The target was arsenate reductase from a Flavobacteriales bacterium.

Target sequence: MKIYHNPRCSKSRNTLSALQQKSNNIEVIFYLKTSFKKNEILDILKKLNKNPFELIRKQEKIWKEKYQKRNITDQNEIIRILIKHPILIERPILIGEKFGVIGRDIESIEQFFHQEGI

Starting minibinder sequence: NYLFLFEIEDDGKVYAGAARVDKDANILSAMLFKDPRQRVNTKYFPDFLSKNKNYKLSKKLEEEIKKEAKEILEEEQ

This is the structural model for those sequences.
Amino acid sequence: MKIYHNPRCSKSRNTLSALQQKSNNIEVIFYLKTSFKKNEILDILKKLNKNPFELIRKQEKIWKEKYQKRNITDQNEIIRILIKHPILIERPILIGEKFGVIGRDIESIEQFFHQEGI
Amino acid sequence: NYLFLFEIEDDGKVYAGAARVDKDANILSAMLFKDPRQRVNTKYFPDFLSKNKNYKLSKKLEEEIKKEAKEILEEEQ
């Protein structure tokens, strides 16, 4: 299983801690230090069952200043923006074989545990 | 317990690795990489504080890792 992790985010830290109590085999991905490939984001979106707009952290300064007023509707353009500015991606993201969640609340994390059999 | 990557320059040499710390930035485990990484698997990161081959750090390097950890833990999102 994978977690897309931001160590500067308390929810990301707490979710990783919860996963570590359930498994000793977690791939931790520091996504702010690496570039997402388009295929990677498409796989994440498929496993989350979400469109790209649902990943956007709209409170981020760069979103408000550069993108909010453009009223972007093209999903491919949103994907390009998320790759360019990975801080805009909601975190943490938990990815299993066929299922994923945005692990920011206890219900989502428990659903992921159930789906992964942990 | 908090996991992060570090890159620290000491005497012209760059040390890259991963560290796991508690909420007070005490080092629980750490390892040095030969090459910088953007991902780690937790199976290579034991939960114990025993002396071992992969976690032998100089006191100066430990202090720099703790400083980085404190900075990371002070940021909240």

All structures here were computed, and every reported effect rests on a prediction of the interface rather than a measurement.

## Mutant 1

Introduced into the binder, L5I/A16I/Q38T improved the predicted affinity and became the running best. Ile16, in the second strand, packed against target Phe30, whereas alanine had made no steady contact. Ile5 kept the first strand against that ring but lost target Lys33. In a loop, Thr38 preserved glutamine's backbone hydrogen bond to Phe30 and its packing on target Lys33 and Thr34.

The pose shifted, giving binder Glu9 a salt bridge to Lys33 while Tyr2 and Leu3 lost contacts. Fuller hydrophobic cover of Phe30 may have helped, though no substitution was tested alone.

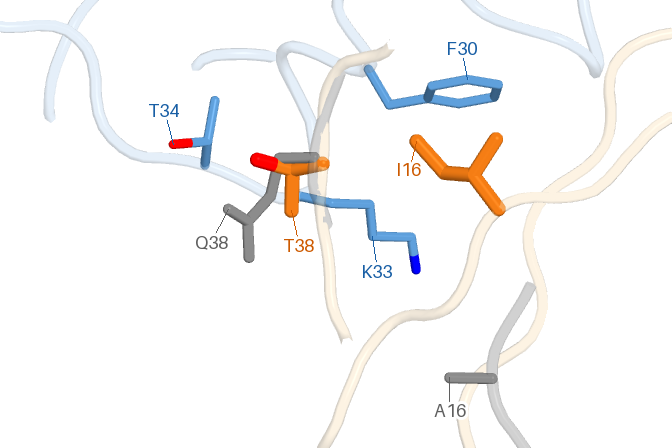
Q38T and A16I beside target Phe30, Lys33 and Thr34, with old side chains gray, new ones orange and target residues blue. The close-ups each come from a single predicted structure, whose polar contacts are dashed; only those that persist from model to model count as bonds in the text.

## Mutant 2

When introduced into this binder, R39N/N41Q severely impaired predicted binding, leaving no reliable pose. In the fourth strand, Arg39 had formed salt bridges with target Glu27 and Glu40 and lain against Ile29, while Asn41 had hydrogen-bonded to target Asn25 and the Ile26 backbone. Asparagine lacks arginine's charge and reach, and glutamine may have been too long at position 41.

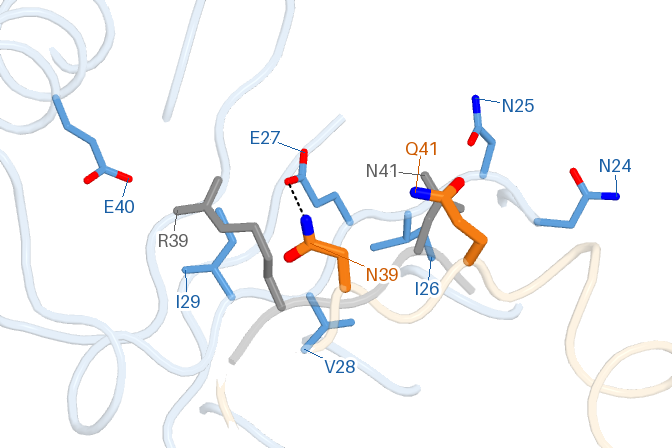
R39N and N41Q near target Asn25, Ile26, Glu27 and Glu40.

## Mutant 3

With I72V/E75Y, the modelled complex seemed more tightly bound, and both substitutions were carried forward. In the second helix, Val72 touched target Arg13 as isoleucine had. Tyr75 replaced glutamate's hydrogen bond to target Asn14 with packing against that residue. A broad ring might suit this helical surface, but its contribution could not be separated from valine's.

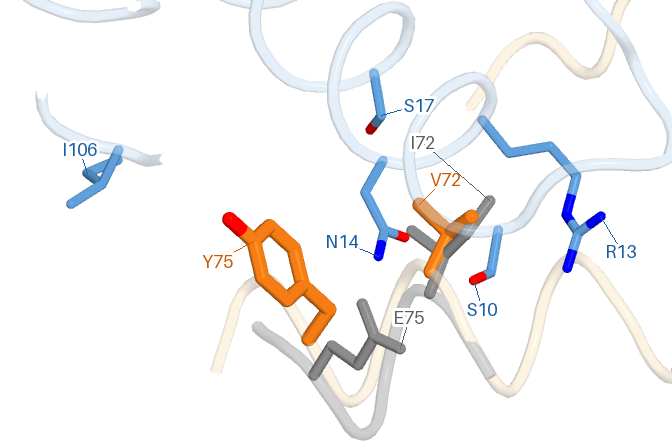
I72V and E75Y beside target Arg13 and Asn14.

## Mutant 4

The I5Q/T38L mutant was expected to bind far less avidly than the running best, and no dependable complex emerged. Ile5 had packed on target Phe30, and Thr38 had bonded to that residue's backbone. Polar glutamine was probably a poorer partner for the ring, and leucine may have fitted badly beside target Lys33 and Thr34.

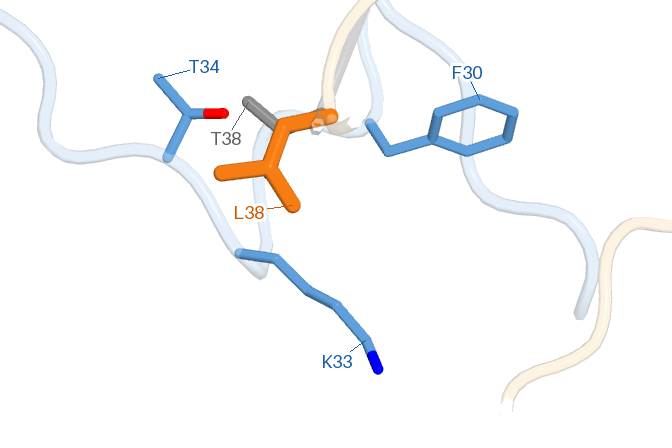
T38L near target Phe30, Lys33 and Thr34.

## Mutant 5

The computed affinity of Y2W/T42L came out far behind the running best. Trp2, in the first strand, packed on target Ser17, which tyrosine had only grazed. In the first helix, Leu42 kept a backbone bond to target Ile26 and reached Gln20 and Val28, but lacked the hydroxyl through which threonine had bonded to the Asn24 and Ile26 backbone. Binder Glu9 and Val14 also left target Lys33. The added packing apparently did not offset these changes, though neither substitution could be singled out.

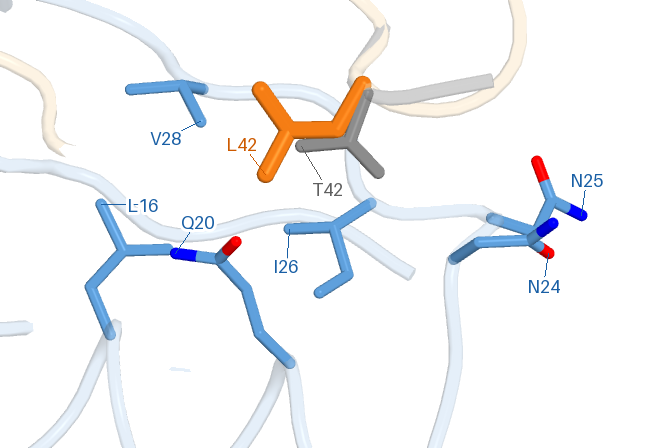
T42L among target Gln20, Asn24, Ile26 and Val28.

## Mutant 6

For T38H/R39D/E68Q, the prediction was a large loss of affinity, with no trustworthy pose. Asp39 put a negative charge where arginine had paired with target Glu27 and Glu40, making repulsion a plausible cause. The mutant also replaced Thr38, beside target Phe30, and the second helix's Glu68, which had rested on target Arg13.

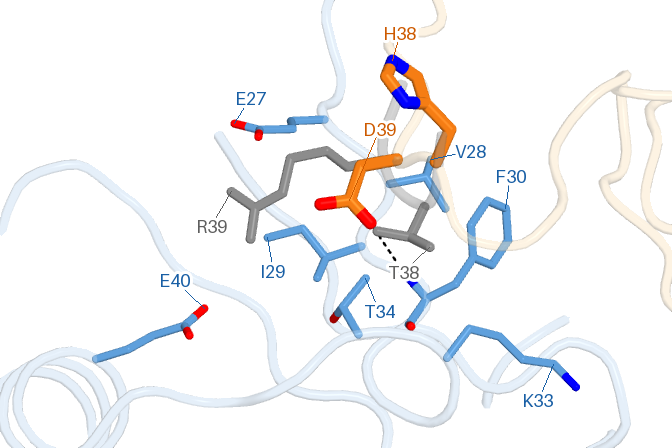
R39D and T38H near target Glu27, Phe30, Lys33 and Glu40.

## Mutant 7

Introduced into the binder, E7P/E9W/E68L badly compromised the predicted affinity, and the pose became uncertain. Glu7 and Glu9, both in the first strand, had formed salt bridges with target Lys33, which neither replacement could do. Proline also lacks a backbone NH and may have distorted the strand. Any effect of Leu68, replacing a contact with target Arg13, was obscured.

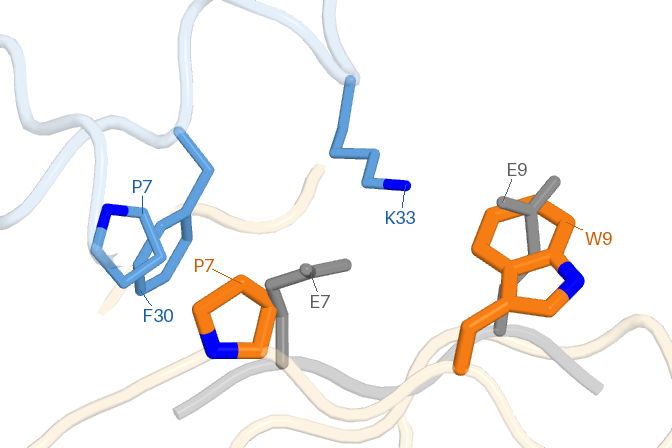
E7P and E9W near target Pro7, Phe30 and Lys33.

## Mutant 8

When introduced into this binder, E7M/R39M/E71Q sharply weakened predicted binding and gave no credible pose. Each substitution removed a charge used in salt bridging: Glu7 with target Lys33, Arg39 with target Glu27 and Glu40, and Glu71, in the second helix, with target Arg13. Side chains of roughly similar length seemed unable to make up for the combined loss.

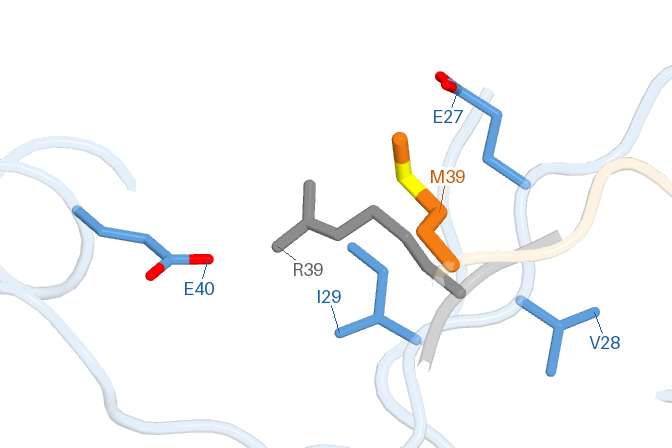
R39M near target Glu27, Ile29 and Glu40.

## Mutant 9

With Y2N/T42Q, the modelled complex seemed much more loosely bound. Asn2 lost tyrosine's faint touch on target Ser17. Gln42 bonded to the backbone at target Gln20 and Asn24 but gave up threonine's hold on Ile26. The pose shifted, and the backbone bond between binder Thr38 and target Phe30 disappeared. The longer side chain may have pulled the binder out of register.

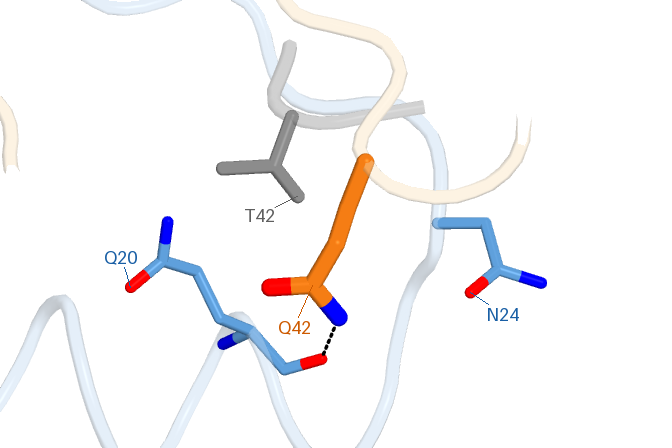
T42Q beside target Gln20 and Asn24, with the old binder laid onto the new pose.

## Mutant 10

The V40A/K43G mutant was predicted to bind far less avidly than the running best and could not be placed reliably. Val40, in the fourth strand, and Lys43, in the first helix, had made backbone bonds to target Val28 and Asn24, respectively. Side chains can matter even for such bonds: alanine favors strands less than valine does, and glycine may have loosened the helix.

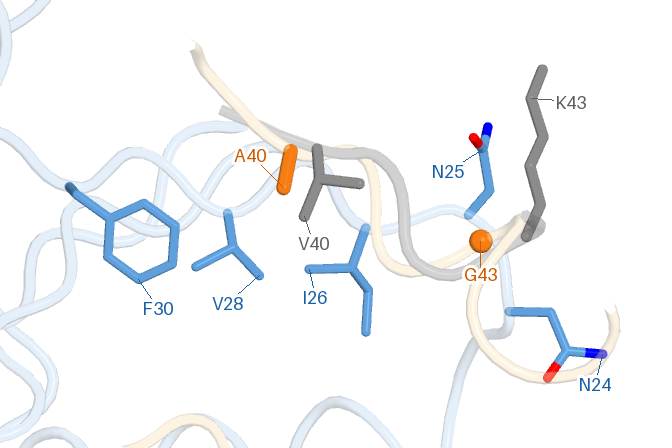
V40A and K43G near target Asn24 and Val28.

## Mutant 11

The computed affinity of N41G/T42Q fell far behind the running best, with no convincing pose. Glycine removed the amide that had bonded to target Asn25, while glutamine replaced the threonine that had gripped the target Asn24 and Ile26 backbone. This short polar pair probably helped seat the binder against the target's loop.

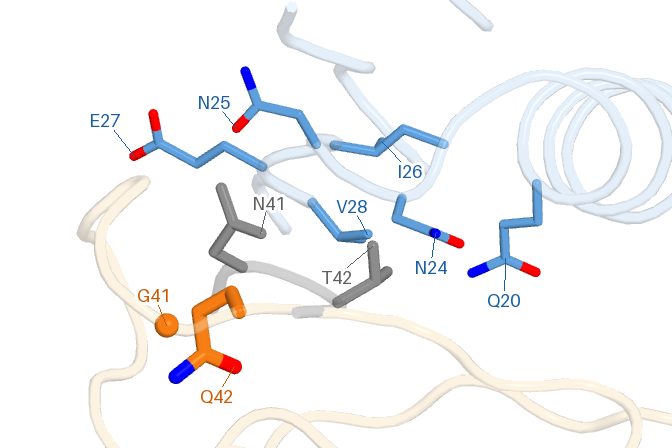
T42Q and N41G near target Asn24, Asn25 and Ile26.

## Mutant 12

For E64K, the prediction was a gain of affinity, and this mutant became the running best. In the second helix, Glu64 had formed a salt bridge with target Arg8, whereas lysine placed a like charge nearby. These contacts did not explain the gain, but suggested that this salt bridge was dispensable.

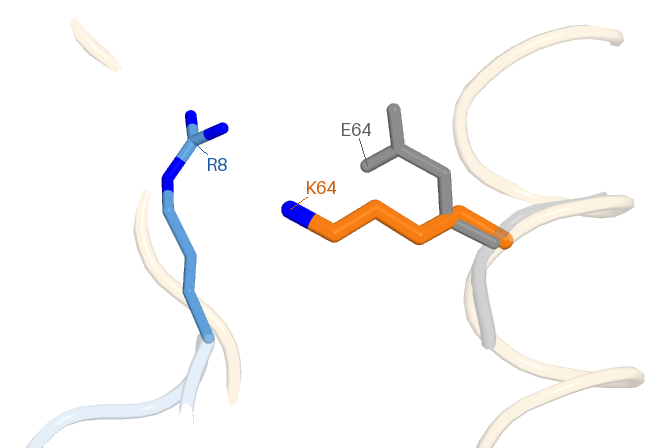
E64K beside target Arg8.

## Mutant 13

Introduced into the binder, R39W/K43H greatly reduced the predicted affinity and left the pose unresolved. Tryptophan could not reproduce Arg39's salt bridges to target Glu27 and Glu40, and histidine replaced the lysine whose backbone had bonded to target Asn24. Losing arginine had again coincided with losing the pose, though again alongside another change.

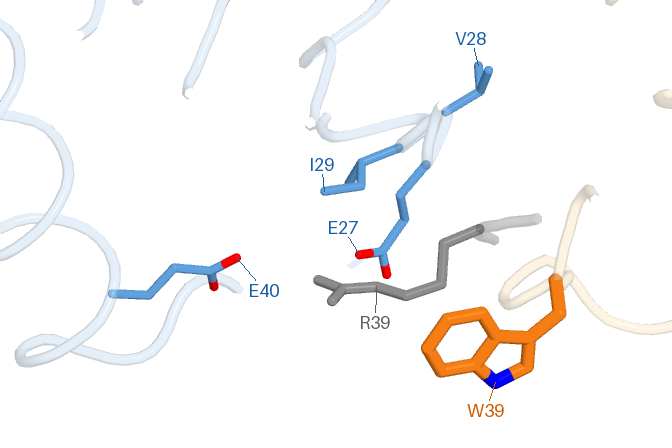
R39W near target Glu27, Ile29 and Glu40, with the variant laid onto the earlier design's pose.

## Mutant 14

When introduced into this binder, E71R/E76L impaired predicted binding. Arg71 gained a hydrogen bond to target Asn14 but turned the salt bridge with target Arg13 into a meeting of like charges. Further along the second helix, Leu76 packed on target Ser17, Ala18 and Gln21, losing glutamate's hydrogen bonds to Ser17 and Gln21. The bridge from binder Arg39 to target Glu40 also lapsed. This polar face of the target seemed to prefer the acidic pair.

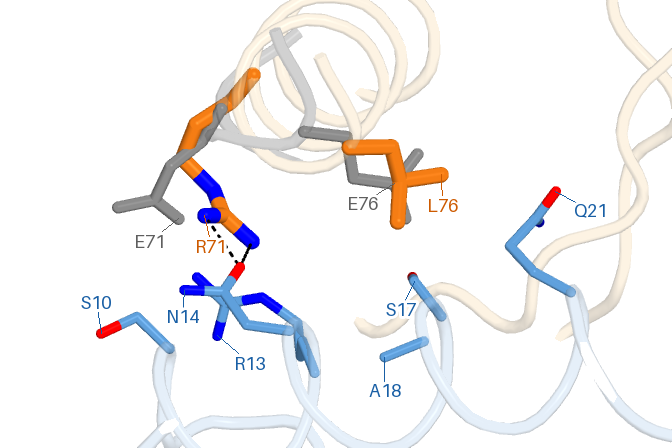
E76L and E71R beside target Arg13, Asn14, Ser17 and Gln21.

## Mutant 15

With P46R/E68L, the modelled complex seemed more tightly bound, making this the running best. In the first helix, Arg46 hydrogen-bonded to target Gln20, where proline had made no lasting contact. Leu68 gave up glutamate's salt bridge to target Arg13 and scarcely touched it.

The first strand also changed partners: Ile5 gained a backbone bond to target His5 and packing on His5 and Leu16, while Glu9 lost target Lys33. Either the new arginine contact or this rearrangement could have helped. Leu68's presence here suggested that mutant 7 had suffered mainly from its strand substitutions.

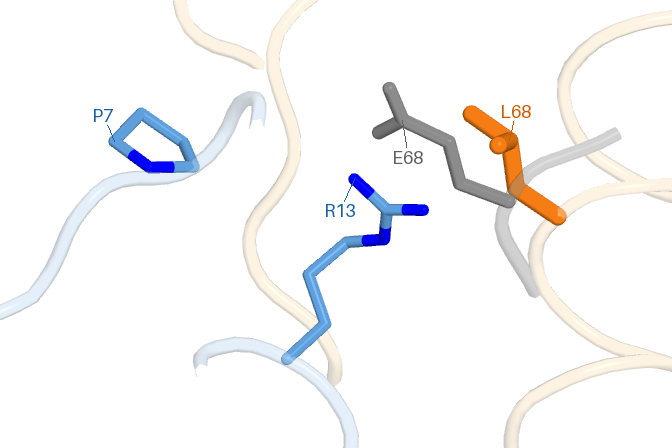
E68L near target Pro7 and Arg13.

## Mutant 16

The I5L/T42L mutant was expected to bind about as well as the running best and was not carried forward. Leu5 kept the backbone bond to target His5 and contact with Leu16, but traded packing on His5 and Phe30 for Val28. Leu42 lost threonine's hydroxyl bonds while packing on target Leu16, Gln20, Ile26 and Val28. Hydrophobic contact may have compensated here, so leucine at position 42 was not invariably harmful.

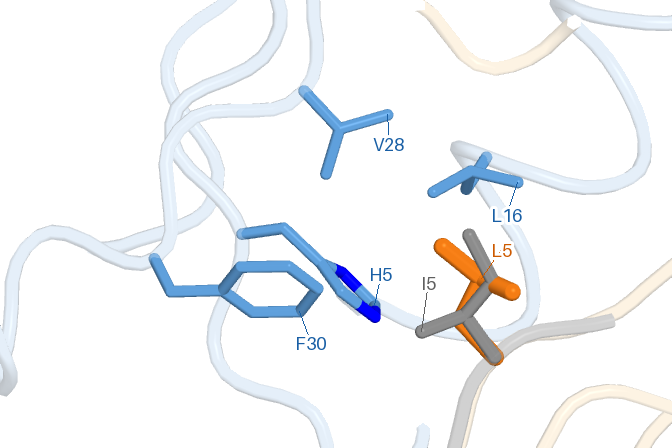
I5L among target His5, Leu16, Val28 and Phe30.

## Mutant 17

The computed affinity of E7Q/Y75F came out far behind the running best. Gln7 retained glutamate's backbone bond to target Pro7 and its packing on Pro7 and Arg8, and Phe75 still lay against target Asn14. The contacts offered little explanation, although losing a negative charge near Arg8, or tyrosine's hydroxyl, might have mattered.

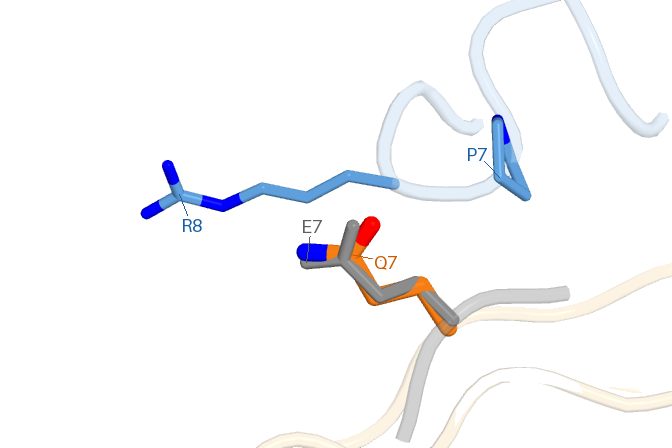
E7Q beside target Pro7 and Arg8.

## Mutant 18

For T38E/K43R, the prediction was a steep loss of affinity. Glu38 only brushed target Phe30, losing threonine's backbone bond there and its packing on target Lys33 and Thr34. Arg43 made a backbone bond to target Asn24 in place of lysine's packing on Asn24 and Asn25. Detachment at position 38 seemed the likelier cause.

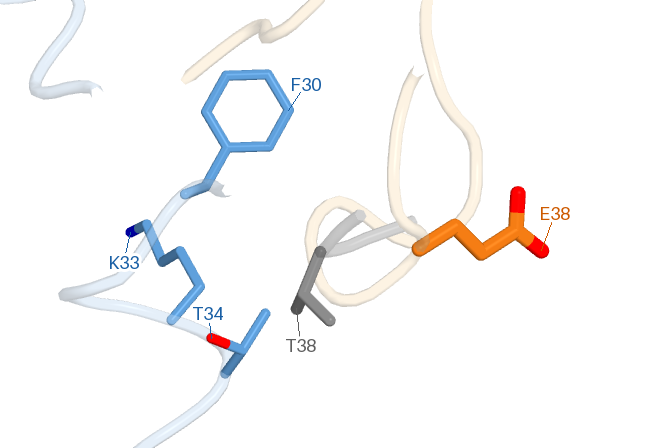
T38E near target Phe30, Lys33 and Thr34.

## Mutant 19

Introduced into the binder, I16P severely compromised the predicted affinity. Ile16 had packed on target Pro7, Phe30 and Lys33, whereas proline held no steady contact. Binder Ile5 and Glu7 also lost their backbone bonds to target His5 and Pro7. Proline probably both removed hydrophobic cover and distorted the binder's sheet.

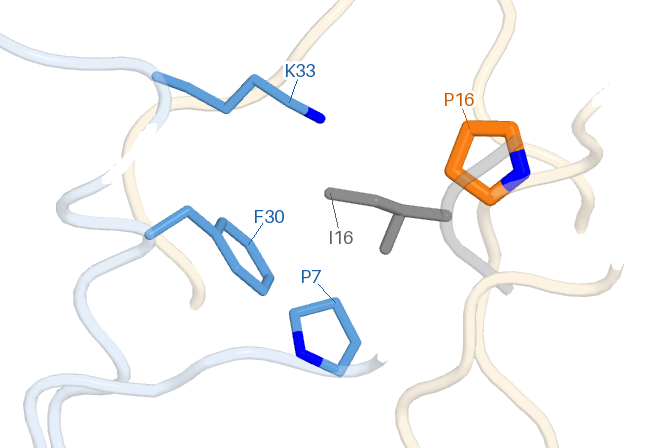
I16P near target Pro7, Phe30 and Lys33.

## What the predictions favored

The best design overall was mutant 15, carrying L5I/A16I/Q38T/P46R/E64K/E68L/I72V/E75Y. It had a confidently modelled interface and was predicted to bind far better than the starting binder.

Final sequence: NYLFIFEIEDDGKVYIGAARVDKDANILSAMLFKDPRTRVNTKYFRDFLSKNKNYKLSKKLEEKIKKLAKEVLEYEQ

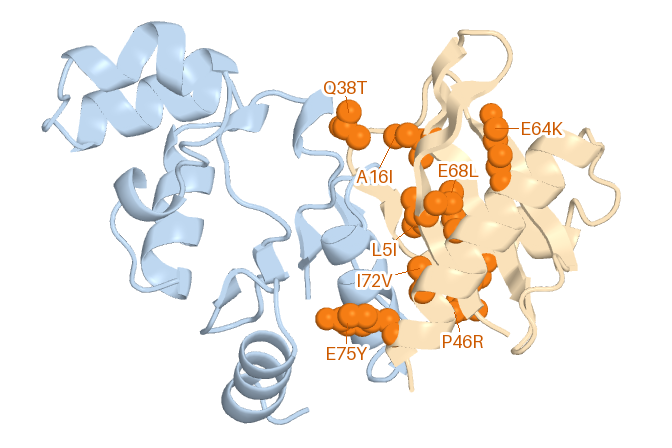
The final complex, with the target pale blue, the binder pale orange and side chains that differ from the start as orange spheres.

The predictions favored aliphatic side chains at binder positions 5 and 16, around target Phe30, and backbone bonds from positions 5, 7, 38, 40 and 42 to the target. Along the target stretch from Asn24 to Phe30, they favored Thr38, a positive Arg39 reaching toward target Glu40, strand-forming Val40, a short amide at 41, and Thr42, where leucine was tolerated in one pairing. On the target's helical face, they favored acidic Glu71 toward Arg13, Tyr75 against Asn14, Glu76 toward Ser17 and Gln21, and Arg46 toward Gln20.

The predictions argued against proline in the binder's strands, glycine at 41 or 43, glutamine at 42, and replacing Arg39 or Glu7. Salt bridges from positions 64 and 68 appeared expendable. Since only E64K and I16P were tested alone, most of these preferences were inferred from combinations.